Q: The target is an Activator of Hsp90 ATPase homologue 1/2-like C-terminal domain-containing protein from Alphaproteobacteria, with this sequence: MANFETLILERDIACAPEHLFHVLTDRELRQKWSAPNDESVVTIEEYDCRAGGREETRCGPKEAPEFNTASLFHIVTPDFLSFTETLVVGGQIISISLCGHEISKSGTGSRLRVTLQITSIIGPDLFKDYRNGWSAALDNLSALAAGHGHSSQVVHFDHT

The starting design is an 88-residue minibinder: MSREELEALLRKLGRMVALQNRVIGRVKRKLAAAQGALAAAEGAGDEERAQRLRDRVNRLKKSLSRHQIQKYIMLPFMKHVRRQLAAM

Co-folded model of the target and the binder:
């Protein structure tokens, strides 16, 4: 039985909208902020971030990253990114999502709204994984975008 | 899928569960250490350090939840694969 959910996550980010778009879409930066924690890895294996282009990743625990994503980009503009994504484990699709990223100017910085429309094939607990993973990824993205011109890993030096 | 492919998938899913159990253990230890350090920083009145440690505790709790959920999504797959094998 399929389960369906819409998730909306928002962040105010201390950078210009054009820089936020760069951080969202640059292959190397995207690989950095996508990994939600230090026990996980995201490796982008194919990447063509344009309308009709695709992204393929391998991700999961560092020792054996056996989750795969396959995405198709539909809209890629400076203020809106939209793609569909399948999440695959062991050759089996476990979820399908439509993701939208809206970038707007907010004061001297930017506002990012991420909307996920998710179909889970394996039950509703997967939605907590999406929320936790994207929340962590957006925290990483916010830190990376705010410190991009000055920092390689400033957050690391501020932690215990 | 062939019988051999389903059996290989079942073994792979089992290895993924075992890995997630090890990761969950490591994250739990990191969380306990961060919670202890937070208590010490709060007791010392070091509010800047305490705030950084609260943020770290939050991130570790989210990490723990994510790995626990990733483990739990493997179990229905394993059950499904076992049903397919039984039907062959």
């Amino acid at each position: 039985m399929a389960n369906f959910e819409t998730l909306i996550l928002e962040r105010d980010i201390a950078c210009a909208p054009e820089h936020l778009f760069h951080v969202l879409t640059d292959r190397e930066l995207r690989q950095k902020w996508s990994a939600p924690n230090d026990e996980s890895v995201v490796t982008i294996e194919e990447y063509d971030c344009r309308a009709g282009g695709r992204e393929e990743t391998r991700c999961g625990p560092k020792e054996a990253p056996e989750f795969n994503t396959a995405s198709l980009f539909h809209i890629v503009t400076p203020d809106f990114l939209s793609f569909t994504e399948t999440l695959v484990v062991g050759g089996q699709i476990i979820s399908i999502s439509l993701c939208g990223h809206e970038i707007s100017k907010s004061g001297t910085g930017s506002r990012l709204r991420v909307t996920l429309q998710i179909t889970s094939i394996i039950g509703p607990d997967l939605f907590k994984d999406y929320r936790n993973g994207w929340s962590a990824a957006l925290d990483n993205l916010s830190a990376l975008a705010a410190g991009h011109g000055h920092s390689s890993q400033v957050v690391h030096f501020d932690h215990t | 899928m062939s019988r051999e492919e389903l059996e290989a998938l079942l073994r792979k899913l089992g290895r993924m569960v075992a890995l997630q159990n090890r990761v969950i253990g490591r994250v739990k230890r990191k969380l306990a250490a961060a919670q202890g350090a937070l208590a010490a920083a709060e007791g010392a009145g070091d509010e800047e350090r305490a705030q950084r440690l609260r943020d770290r505790v939050n991130r570790l709790k989210k990490s723990l939840s994510r790995h626990q959920i990733q483990k739990y999504i493997m179990l229905p797959f394993m059950k499904h694969v076992r049903r397919q094998l039984a039907a062959m």

How does it sit on the target?

A: All structures and outcomes here come from computation, not from measurement. The binder uses two helices. On the first, Leu9, Met16, Leu19 and Val23 provide nonpolar packing, while Lys12, Arg26 and Lys30 pair with acidic target loops. On the second, Arg66 pairs with target Asp129, and Ile73, Met74 and Phe77 cover a largely hydrophobic patch.

Q: Binder Phe77 rests against target Val89, Gln92, Ile94 and Ile122. With valine in place of Phe77, does the variant bind less well than the start?

A: Yes, far less well, according to the prediction, which finds no reliable placement for it. Valine is hydrophobic, but probably too short to span the patch that the ring covers.

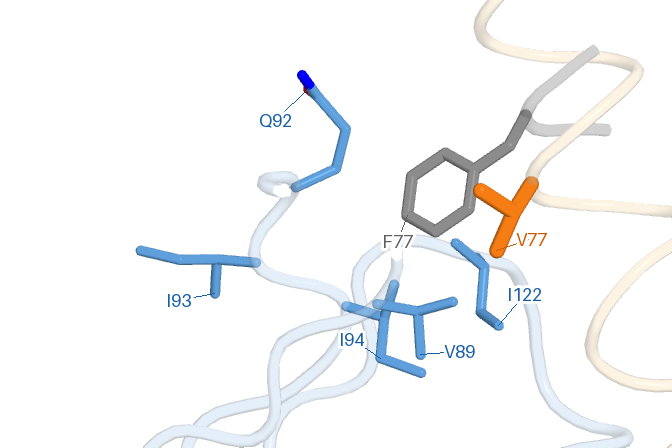
Valine (orange) in place of binder Phe77 (gray), with target Val89, Gln92, Ile94 and Ile122 in blue. Throughout, dashed lines are the polar contacts of just the one model drawn; the text goes by what most predictions agree on, which may be fewer bonds.

Q: Val27, on the binder's first helix, only grazes target Glu39. Which way does affinity move with lysine in place of Val27?

A: Predicted affinity drops sharply, and the docking becomes uncertain. Lysine might seem suited to an acidic loop, and valine's faint contact does not explain so large a loss.

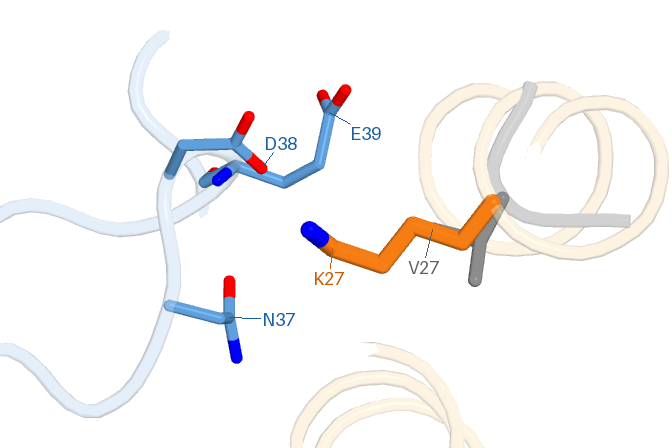
Lysine in place of Val27, overlaid on the earlier pose beside target Asn37, Asp38 and Glu39.

Q: Binder Met74 leans on target Phe67. Is isoleucine in place of Met74 a help, a hindrance or neither?

A: A predicted help, making this the best design so far. Ile74 has no steady target contact. Binder Val23 gains target Pro61, while contacts with target Glu66, Phe67 and Ile94 are lost elsewhere. These changes do not explain the gain, but Ile74 is carried forward.

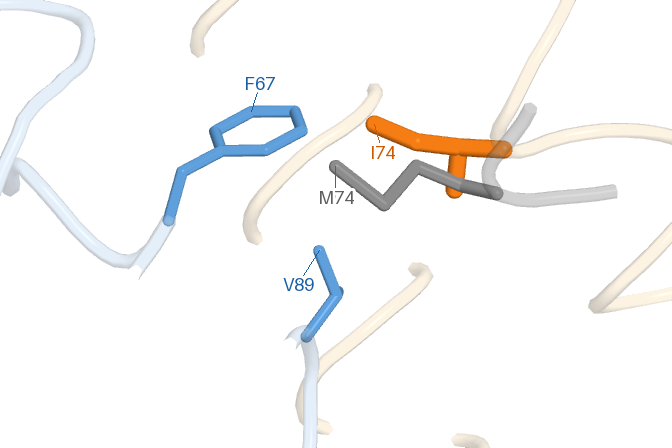
Isoleucine in place of Met74, with target Phe67 and Val89.

Q: Binder Ile73 now touches target Ile122, Leu126 and Asp129. Does histidine in place of Ile73 weaken binding relative to the best design so far?

A: Yes, modelled binding is much weaker, with no dependable complex. A polar ring probably suits the target's isoleucine and leucine poorly.

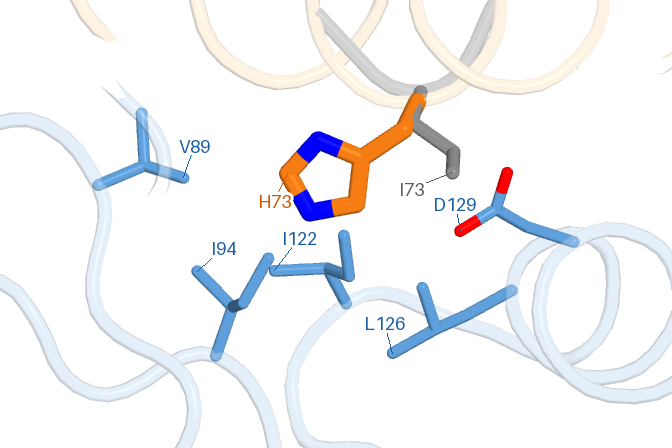
Histidine in place of Ile73, overlaid on the earlier pose near target Ile122, Leu126 and Asp129.

Q: Binder Val23 lies against target Glu39 and Pro61. Where does affinity go with phenylalanine in place of Val23?

A: Steeply downward in the prediction, and the binder's position is left in doubt. The space beside these residues may be too tight for an aromatic ring.

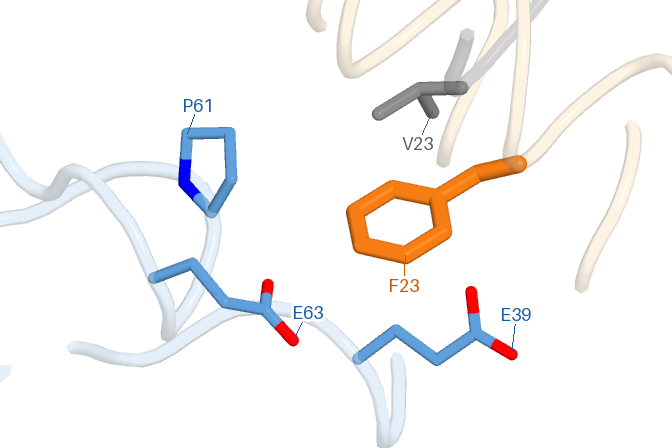
Phenylalanine in place of Val23, with target Glu39, Pro61 and Glu63.

Q: In the best design so far, Phe77 contacts target Gln92. What is your verdict on alanine in place of Phe77?

A: A major predicted hindrance, leaving no convincing fit. As with valine, a small side chain seems unable to replace the ring, which may matter more than its present contact suggests.

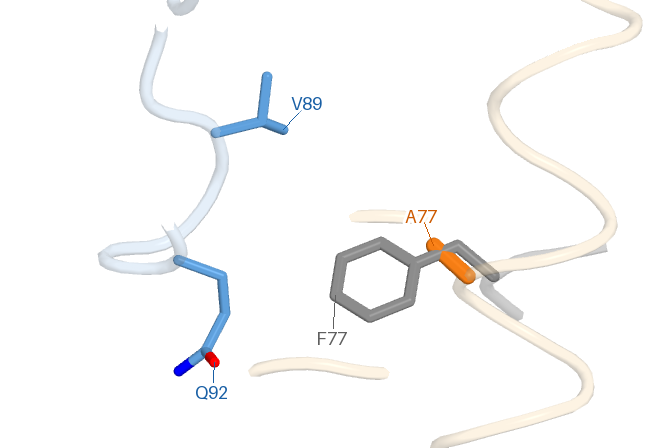
Alanine in place of Phe77, overlaid on the earlier pose near target Val89 and Gln92.

Q: Back to binder Ile73, against target Ile122, Leu126 and Asp129. Is binding poorer with glutamate in place of Ile73?

A: Yes, it is expected to be far poorer, and no trustworthy arrangement emerges. Glutamate would put a negative charge beside hydrophobic residues and an aspartate. Together with the histidine trial, this suggests the position needs a nonpolar side chain.

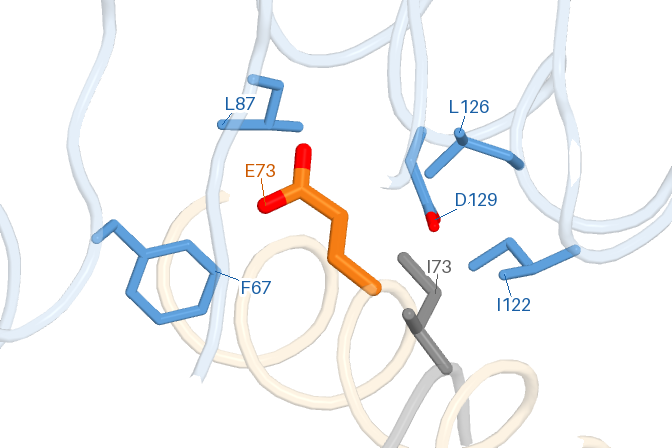
Glutamate in place of Ile73, with target Phe67, Ile122, Leu126 and Asp129.

Q: Leu9, early in the binder's first helix, touches target Gly90. Which way does affinity move with phenylalanine in place of Leu9?

A: Computed affinity stays about level, so Leu9 remains. The ring still meets Gly90, suggesting that either hydrophobic side chain serves. Binder Phe77 regains target Ile94 and Ile122, and binder Leu53 reaches target Thr160, without evident benefit.

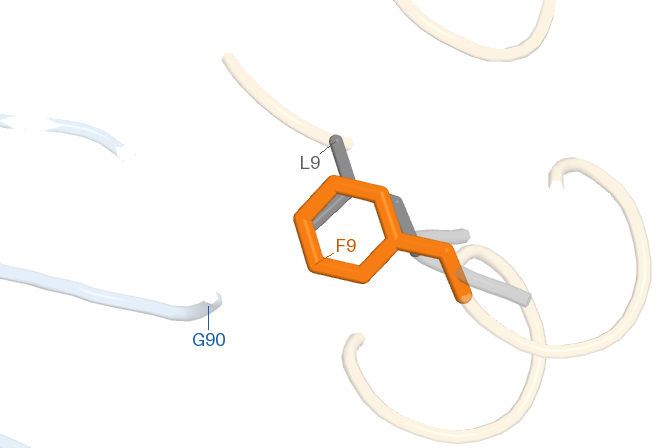
Phenylalanine in place of Leu9, with target Gly90.

Q: Binder Leu19 nestles against target Pro61, Glu63 and Ala64. Does histidine in place of Leu19 help, hinder or do neither?

A: It hinders predicted binding badly, and the variant cannot be placed with confidence. Proline and alanine offer a nonpolar surface that leucine probably matches better than a flat, polar ring.

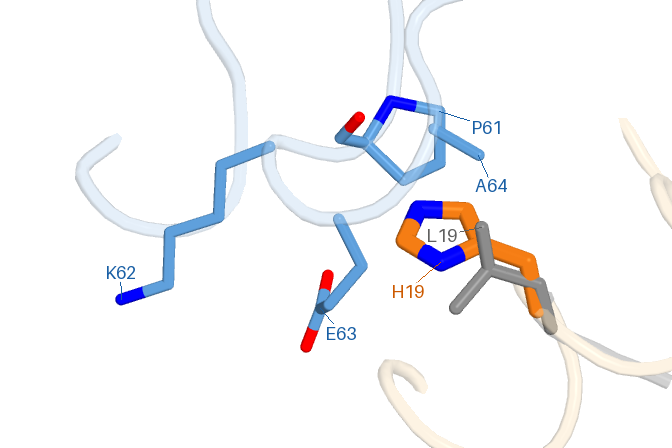
Histidine in place of Leu19, overlaid on the earlier pose near target Pro61, Glu63 and Ala64.

Q: Binder Lys30 forms salt bridges with target Asp38 and Glu39. With serine in place of Lys30, does the design bind less well?

A: Yes, much less well in the model, which settles on no clear binding mode. Serine is short and uncharged, so it presumably forfeits the attraction to this acidic loop.

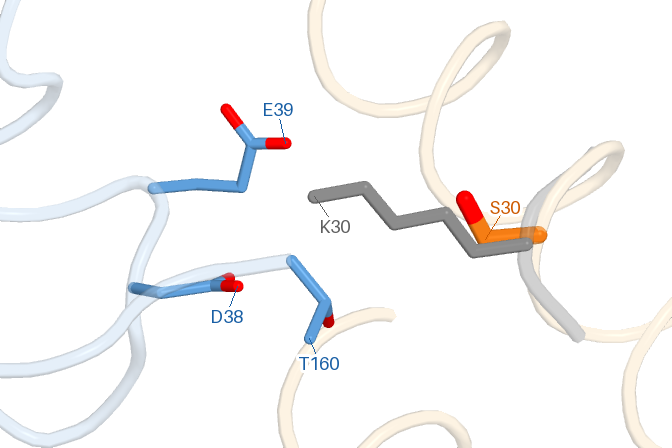
Serine in place of Lys30, overlaid on the earlier pose near target Asp38 and Glu39.

Q: Returning to binder Leu9, beside target Gly90, where does affinity go with tyrosine in place of Leu9?

A: Far downward, as computed, with no reliable docking. Phenylalanine is tolerated here, so the added hydroxyl is the likely cause, perhaps because it would be buried without a hydrogen-bond partner.

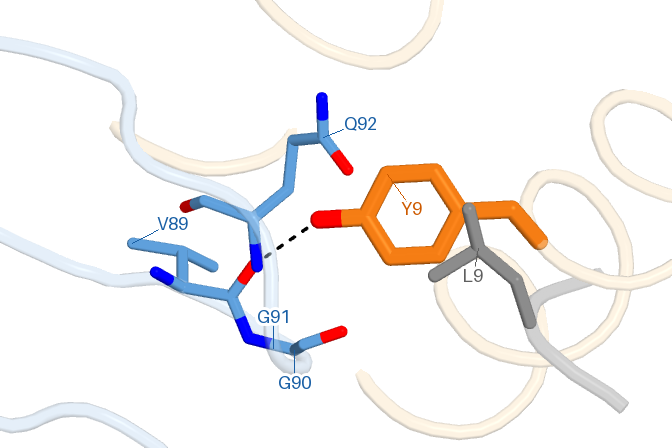
Tyrosine in place of Leu9, with target Val89, Gly90, Gly91 and Gln92.

Q: Binder Lys12 lies along target Glu66. How do you judge asparagine in place of Lys12?

A: As a large predicted hindrance, with the complex left uncertain. The best design so far lacks the original salt bridge here, but lysine's reach and charge may still suit this acidic neighbour better than a short amide does.

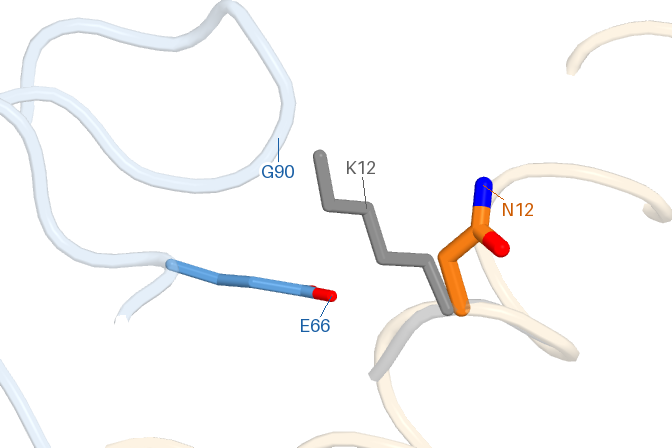
Asparagine in place of Lys12, overlaid on the earlier pose near target Glu66 and Gly90.

Q: Binder Arg26 makes salt bridges to target Glu39 and Glu63. Is binding weaker with alanine in place of Arg26?

A: Yes, it is predicted to be far weaker, and no credible placement appears. Arginine probably ties these acidic loops to the first helix, which a methyl group cannot do.

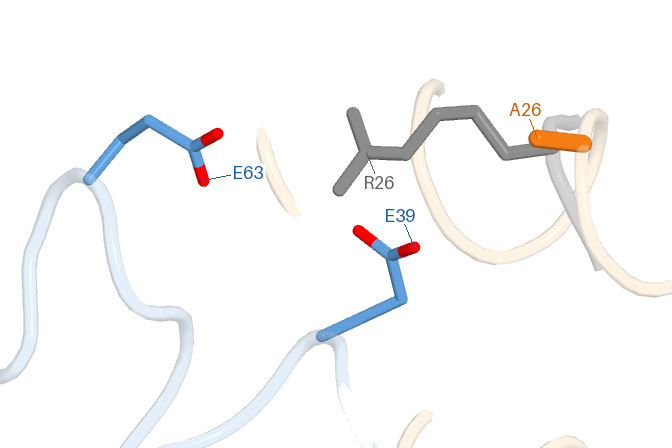
Alanine in place of Arg26, with target Glu39 and Glu63.

Q: Binder Arg66 touches target Pro36 and holds target Asp129 by a salt bridge and a hydrogen bond to its backbone. Which way does affinity move with tyrosine in place of Arg66?

A: Predicted affinity climbs greatly, so Tyr66 joins Ile74 in the best design so far. The binder shifts, and the ring lies against target Ala35, Pro36, Ser40 and Gly60, hydrogen bonding to the Gly60 backbone. Binder Lys62 gains a hydrogen bond to target Asn140, while binder Ser63 loses its bond to target Asn37. Broader packing probably outweighs the lost salt bridge, though the shift may contribute.

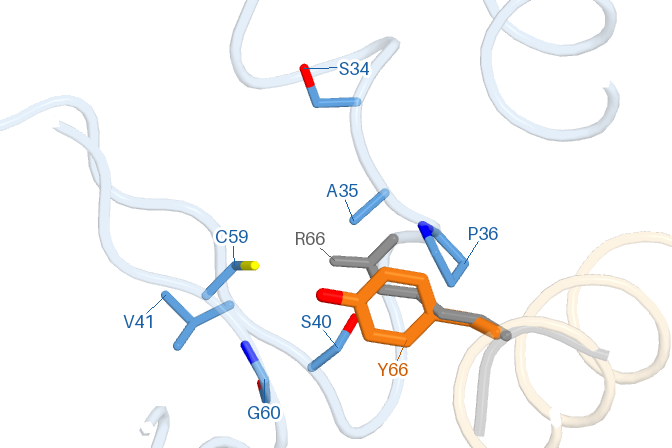
Tyrosine in place of Arg66, with the old binder overlaid on the new pose near target Ala35, Pro36, Ser40 and Gly60.

Q: Binder Phe77 now sits against target Val89, Gln92, Ile94 and Ile122. Is histidine in place of Phe77 a help, a hindrance or neither?

A: A severe hindrance to modelled binding. Histidine keeps the hydrophobic neighbours and hydrogen bonds to Gln92, but the binder moves and its Lys62 loses target Asn140. All the mutations here suggest a need for both bulk and nonpolar character.

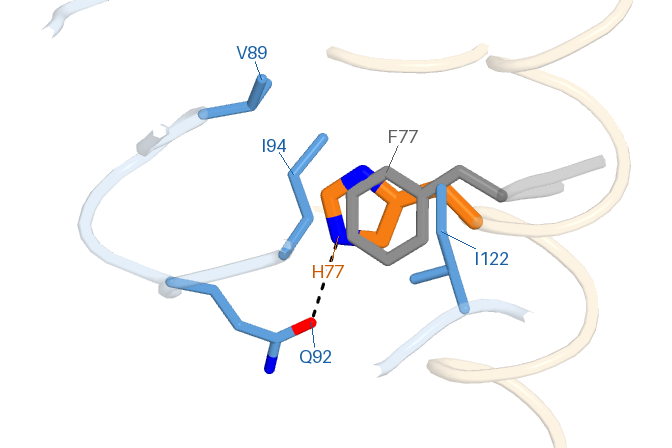
Histidine in place of Phe77, with target Val89, Gln92, Ile94 and Ile122.

Q: Binder Val27 now rests on target Glu39. With arginine in place of Val27, does the variant bind less well?

A: Yes, far less well by prediction. Arginine forms a salt bridge with target Asp38, but the binder shifts, trading contacts along its first helix. As with lysine, a long, charged side chain may disturb the fit more than its charge repays.

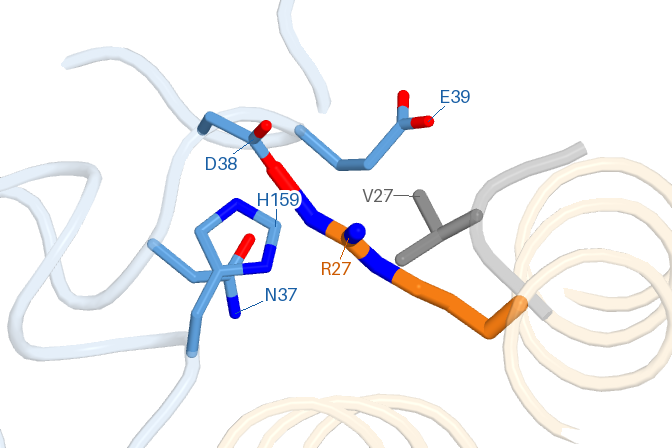
Arginine in place of Val27, with target Asn37, Asp38, Glu39 and His159.

Q: Pro76, in the binder's second helix, touches target Asp125. Where does affinity go with histidine in place of Pro76?

A: Upward in the prediction, and the mutation is kept. His76 still touches Asp125 and adds a hydrogen bond to target Asp129. Binder Val23 regains target Pro61, though Tyr66 loses its bond to target Gly60. The gain may come from the new hydrogen bond, from removing a helix-straining proline, or both.

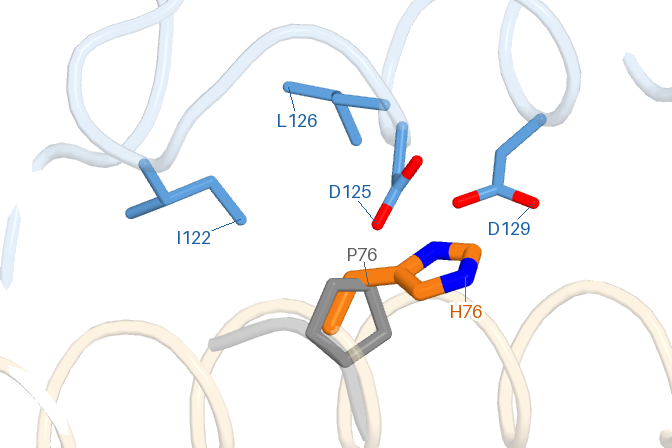
Histidine in place of Pro76, with target Ile122, Asp125, Leu126 and Asp129.

Q: Which design comes out best overall?

A: The one carrying Tyr66, Ile74 and His76. It is predicted to bind far better than the start, with a confidently modelled interface in which Ile74 now meets target Phe67. Its sequence is: MSREELEALLRKLGRMVALQNRVIGRVKRKLAAAQGALAAAEGAGDEERAQRLRDRVNRLKKSLSYHQIQKYIILHFMKHVRRQLAAM

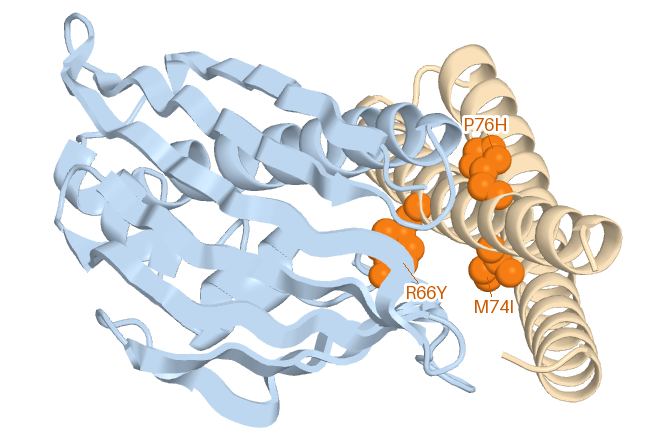
The whole final complex, with the target pale blue, the binder pale orange and the side chains that differ from the start as orange spheres.

Q: What does this target want from a binder?

A: On the binder's first helix, the predictions favor long, positive side chains at 26 and 30, facing target Asp38, Glu39 and Glu63, and lysine over asparagine at 12. They favor leucine at 19, compact valines at 23 and 27, and leucine or phenylalanine at 9.

On the second helix, they favor tyrosine at 66 against target Ala35, Pro36 and Ser40, and histidine at 76 beside target Asp125 and Asp129. Isoleucines at 73 and 74 and phenylalanine at 77 cover the target's hydrophobic patch around Phe67, Val89, Ile94, Ile122 and Leu126.

They argue against polar groups at binder positions 9, 19, 73 and 77, small side chains at 26, 30 and 77, a bulky ring at 23, and long, positive side chains at 27, even with acidic target residues nearby.